Side-chain swaps in a minibinder against a tautomerase cis-CaaD-like domain

The binder covered a surface of helices and loops on a tautomerase cis-CaaD-like domain-containing protein, where an aromatic side chain and several small residues lay among arginines and glutamates. All structures and outcomes here came from computation, and none was measured in an experiment.

Target sequence: MPFYQVFHSIDLSPSQKDSLARIITDAHTAATGALRLFVNVEFYHNTNPFQYIGGLRRPNNKLIGWVRPRGEAGEHLMKEVAKEIQEGWDNTVGSVGEKELSALWINDTMLTGVKFGAILPRAFEDQAWFEEHKAEFQERARKGDELFSEAIQGNIINRSS

Starting binder, 63 residues: SEREEEVRRKVEEAKEKGGDEGLLEAVKDSDFDAESFELFLGFAAKNGAESSVLRKAIRIHNQ

The binder met the target through its third and fourth helices. Helix 3 ran from target R122, F124 and E125 across to E72 and H76, while helix 4 reached from E80 and E84 to G33, Q127 and R159. Each candidate was compared with the parent sequence, the best design up to that point. All swaps were in the binder.

The first candidate, E38D with Q63M, was predicted to reduce affinity sharply. No reliable bound arrangement emerged. In helix 3, E38 had lain against target R70, G71 and F124 and formed a salt bridge with R122, whereas terminal Q63 only grazed the target. The shorter aspartate may have fallen short of R122, though the swaps were not tested separately.

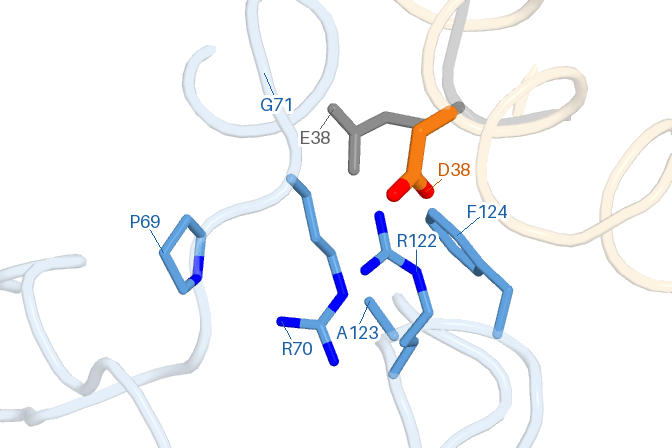
E38D beside target R70, G71, R122 and F124, with the old side chain gray, the new one orange and target residues blue. Here and below, any dashes link polar atoms that lie close in one sampled model; the text goes by what most predictions agree on, which may be fewer bonds.

For E6R with E38K, the predicted change in binding was a decrease. The model could not place this candidate with confidence. E6, in helix 1, had made no lasting target contact, so the likelier cause was the positive lysine put between target R70 and R122.

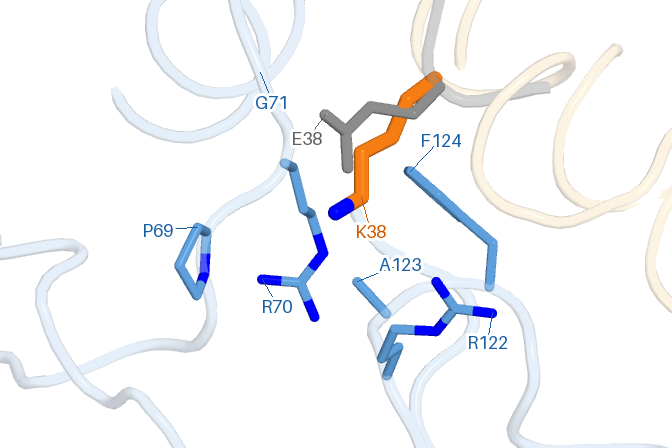
E38K beside target R70, G71, R122 and F124.

With A45N applied, binding was expected to go up. The helix 3 alanine had touched only target H76, while asparagine hydrogen-bonded to it and also reached A73. Binder S51 and L54 settled against H76 too, although K46 lost its salt bridge with target E72. The longer side chain apparently filled unused space, and A45N entered the parent sequence.

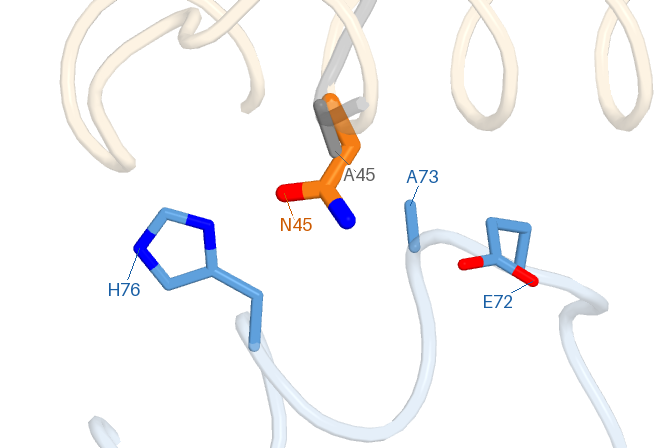
A45N with target E72, A73 and H76.

The candidate bearing A34D and S51N was modelled as sticking far worse than the parent sequence. Its position on the target was uncertain. A34 had fitted against target R122, F124 and E125, and S51, in helix 4, against H76 and E80. An aspartate near E125 could have been repelled, but either swap might have been responsible.

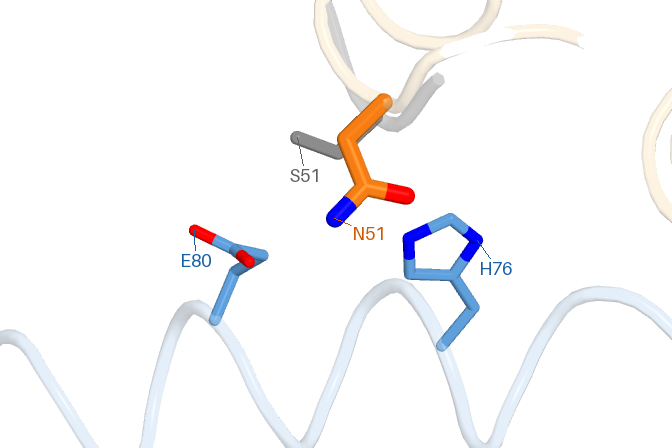
S51N laid onto the parent's pose, with target H76 and E80.

Next came A34L with E38T, which greatly diminished predicted binding. No dependable complex formed. Both positions faced target R122 and F124, where leucine added bulk and threonine removed the charge needed for the salt bridge. Crowding and lost attraction were both plausible causes.

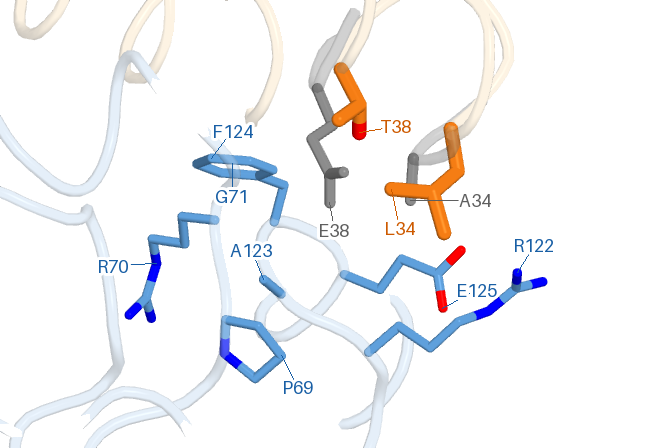
A34L and E38T with target R70, R122, F124 and E125.

According to the prediction, F37W with A49G made the binder much worse at holding the target. The model found no convincing placement. F37, in helix 3, had rested on target F124, and loop residue A49 only brushed H76. Tryptophan may have been too large, or glycine may have loosened the turn between the helices.

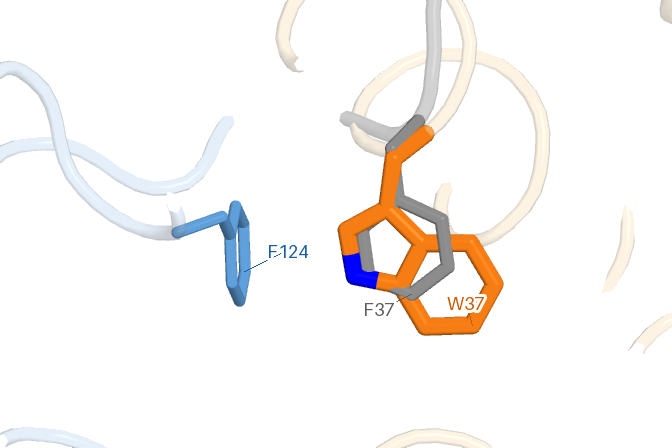
F37W with target F124.

E38D paired with A49V was predicted to be strongly affinity-reducing. Again the binding geometry was unresolved. Because E38D had now fared badly with different partners, both at marginal contacts, suspicion grew that glutamate's length mattered for reaching target R122.

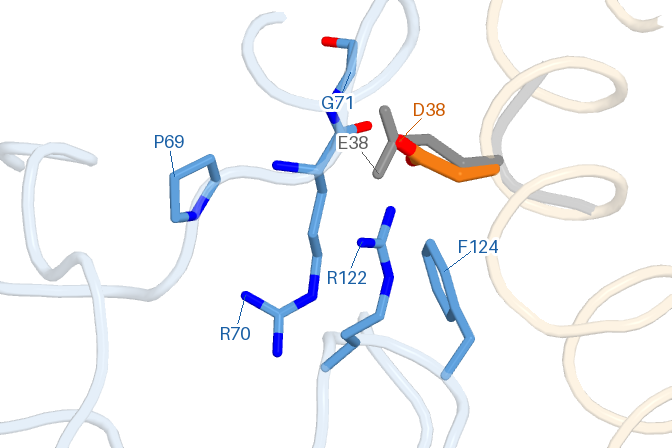
E38D with target R70, G71, R122 and F124.

For A34G with N45F, the computed change in binding was an increase. Glycine gave up alanine's side-chain contacts and made a backbone hydrogen bond to target E125. Phenylalanine lost the hydrogen bond to H76 but spread across E72, A73 and H76. Binder S51 gained a hydrogen bond and R55 a salt bridge, both to target E80, while E38, K46 and S51 shed some packing. A closer backbone approach and a broad ring could each have helped, and both swaps were carried forward.

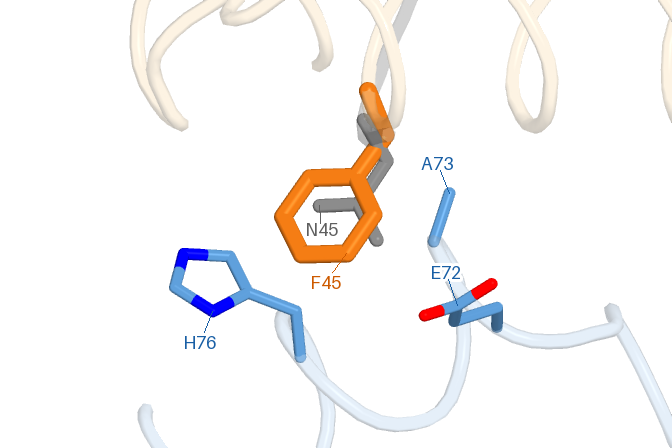
N45F with target E72, A73 and H76.

With L41E and H61F applied, binding was expected to fall steeply. The candidate had no well-defined docking position. Helix 3's L41 and helix 4's H61 had both pressed on target F124, with H61 also hydrogen-bonding to its backbone. Glutamate put a charge against the ring, and phenylalanine could not supply that bond, so either could have done harm.

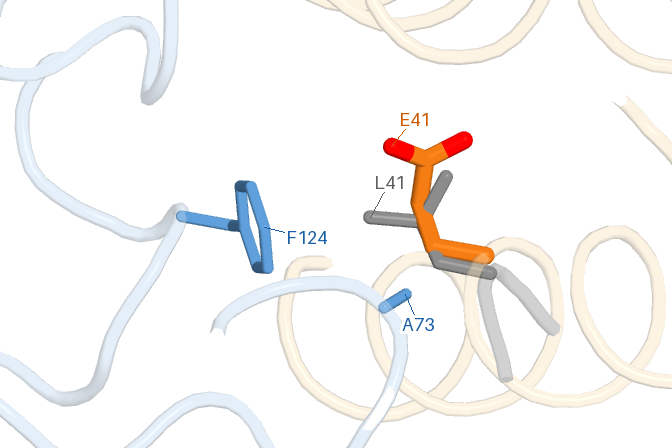
L41E with target A73 and F124.

The candidate bearing F37M and Q63L was modelled as sticking better than the parent sequence. Methionine kept the contact with target F124. L63 made a backbone hydrogen bond to target R159, which glutamine had scarcely reached, and binder N62 regained its own backbone bond there. Since these bonds did not involve the leucine side chain, the tail may simply have sat better. Both swaps were kept, their separate contributions unknown.

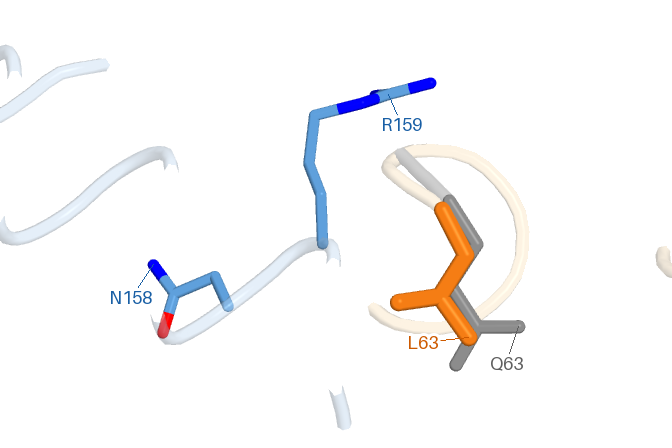
Q63L with target N158 and R159.

G34A was then examined with H61Y, and predicted binding was diminished. Alanine restored packing on target R122, F124 and E125 in place of the backbone bond to E125. Tyrosine kept histidine's contacts with F124, but binder L63 lost its bond to R159. The lost backbone bonds may have outweighed the regained packing.

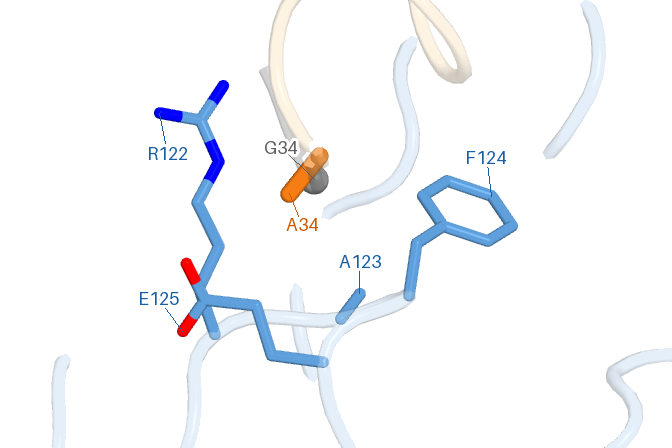
G34A with target R122, F124 and E125.

The prediction had G34R with F45N making the binder far worse at holding the target. No trustworthy complex was obtained. Asparagine gave up the ring lying over target E72, A73 and H76, but an earlier parent had accommodated it. That pointed toward the arginine, large and positive beside target R122, where glycine's backbone had bonded to E125.

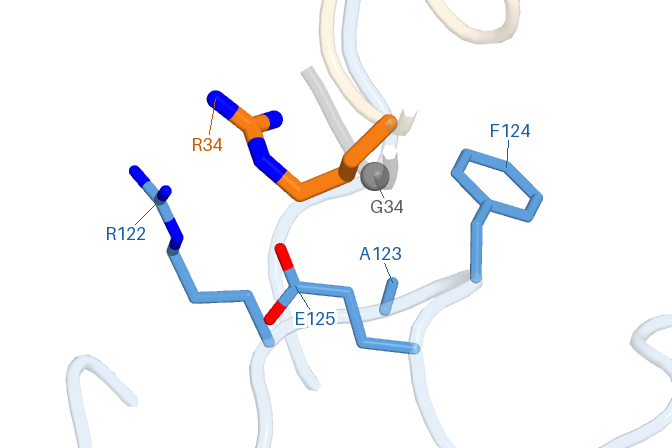
G34R with target R122, F124 and E125.

K46Q with N62S was computed to reduce affinity substantially. At the end of helix 3, the salt bridge to target E72 became a neutral hydrogen bond. In helix 4, N62 had bonded to the backbone of target G33, touched Q127 and linked its own backbone to R159, whereas serine barely reached G33 and Q127. Both ends of the interface seemed to have loosened.

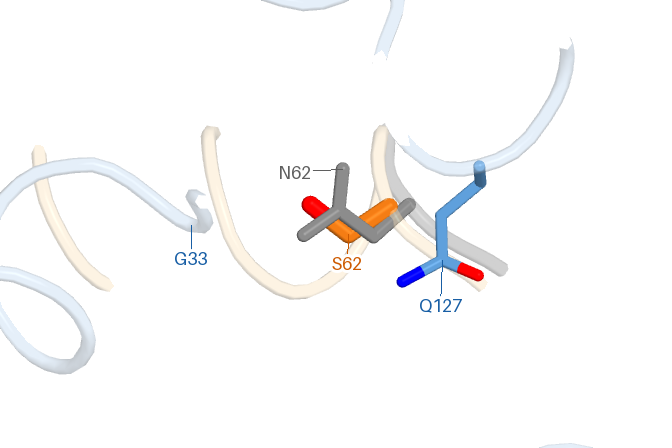
N62S with target G33 and Q127.

For E35D with S51L, the predicted change in binding was a large decrease. In helix 3, D35 turned a packing contact with target R122 into a salt bridge. L51 leaned on H76 and E80 but lacked serine's hydrogen bond to E80. Binder E38 gained contact with G71, while F45 lost E72 and A73. The bulkier leucine may have displaced that ring, at a cost the new salt bridge did not repay.

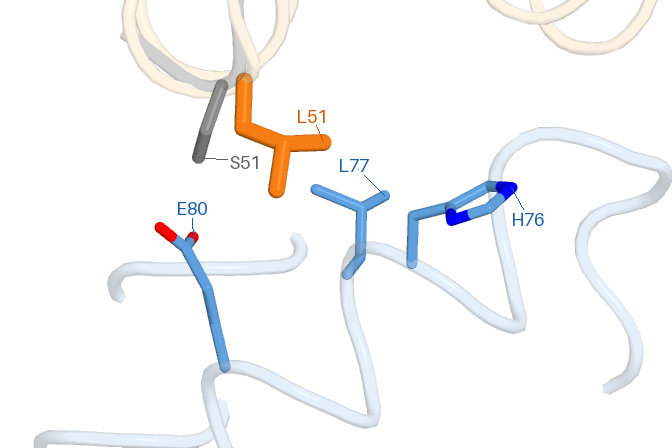
S51L with target H76, L77 and E80.

With L41A and F45L applied, binding was expected to drop heavily. A41 no longer reached target F124 and only skimmed A73, while L45 kept A73 and H76 but lost E72. Binder K46 lost its salt bridge and N62 its contact with Q127. New contacts from E38, S51 and L54 apparently could not make up for the smaller hydrophobic side chains.

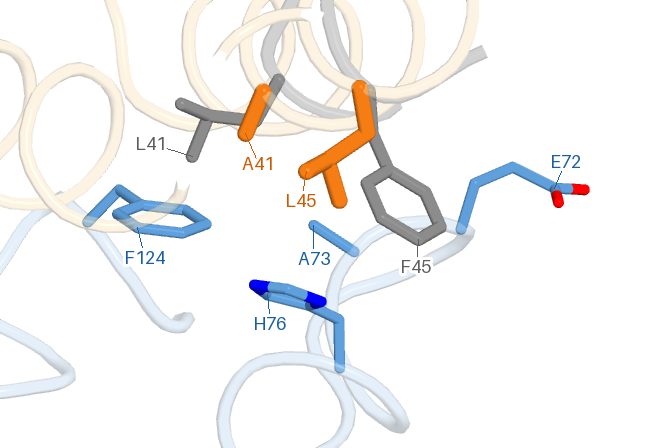
F45L and L41A with target E72, A73, H76 and F124.

The candidate bearing E38V and L41K was modelled as sticking far more weakly than the parent sequence. It could not be positioned reliably. Valine could form neither E38's salt bridge with target R122 nor the hydrogen bond it now made to the G71 backbone. Lysine brought charge to leucine's place against F124, another possible penalty.

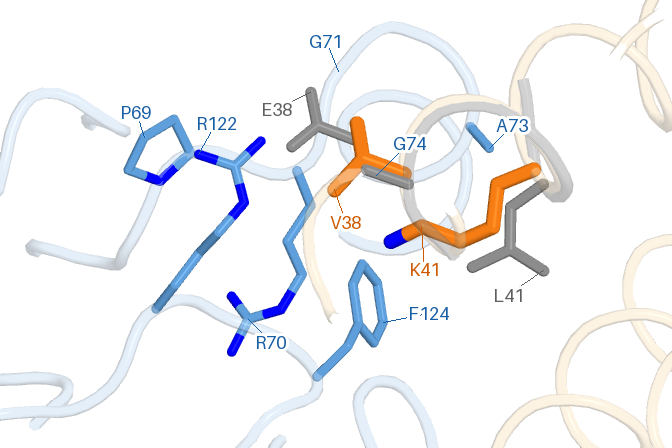
E38V and L41K laid onto the parent's pose, with target R70, G71, R122 and F124.

K46F was examined alone, and it greatly diminished predicted binding. The salt bridge with target E72 vanished, and phenylalanine found no steady contact. This suggested that the parent depended on a positive charge here, although the earlier A45N candidate had improved despite losing the same bridge.

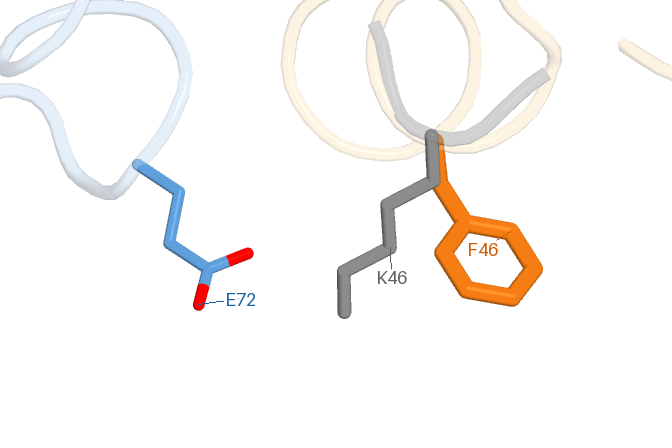
K46F with target E72.

According to the prediction, E35L with N62I left the binder much worse at holding the target. L35 still lay against target R122. I62 gave up asparagine's hydrogen bonds and hardly met G33 or Q127, and binder L63 lost its bond to R159. As with N62S, the contacts implicated position 62, though neither swap there was made alone.

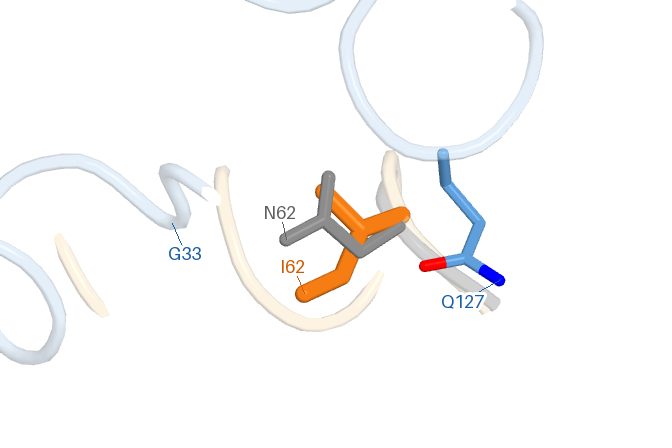
N62I with target G33 and Q127.

G34Y with L41W was predicted to be severely affinity-reducing. The model settled on no credible bound state. Large rings replaced both the glycine bonded to target E125 and the leucine against F124, probably overfilling that region.

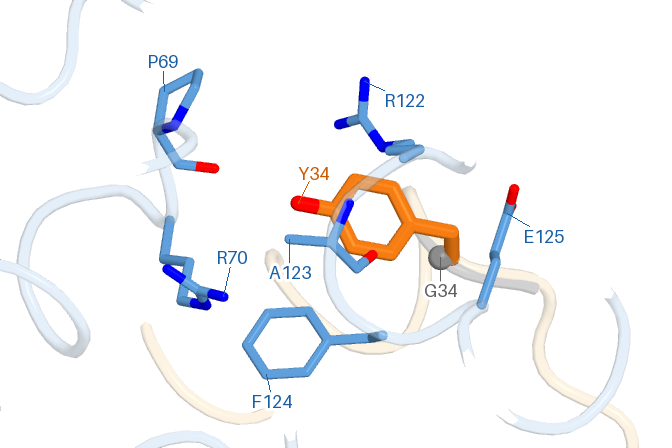
G34Y laid onto the parent's pose, with target R122, F124 and E125.

The best design overall was the candidate that introduced F37M and Q63L. It differed from the start by A34G, F37M, A45F and Q63L, and was predicted to bind far better, with a confidently modelled interface.

Final binder: SEREEEVRRKVEEAKEKGGDEGLLEAVKDSDFDGESMELFLGFAFKNGAESSVLRKAIRIHNL

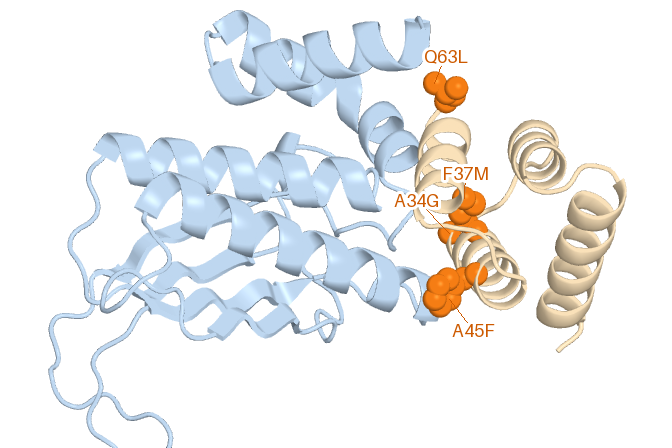
The final complex, with the target pale blue, the binder pale orange and side chains that differ from the start as orange spheres.

The predictions favored enclosing target F124 with moderately sized hydrophobic side chains, binder M37, L41 and I58, with H61 bonding to its backbone. Beside that cluster they favored glycine at 34, close to target E125, and glutamate at 38, reaching R122 and G71. Over target E72, A73 and H76, asparagine at 45 did better than alanine, and the best design held phenylalanine. The favored polar anchors were binder K46 to target E72, S51 to E80, R55 to E80 and E84, and N62 to G33, with the backbone of residues 62 and 63 holding R159.

The predictions disfavored bulk or charge at 34, any tested replacement of E38 or L41, tryptophan at 37, larger residues at 51, and loss of K46 or N62. Only A45N and K46F were tested alone, so the other preferences remained inferences from paired swaps.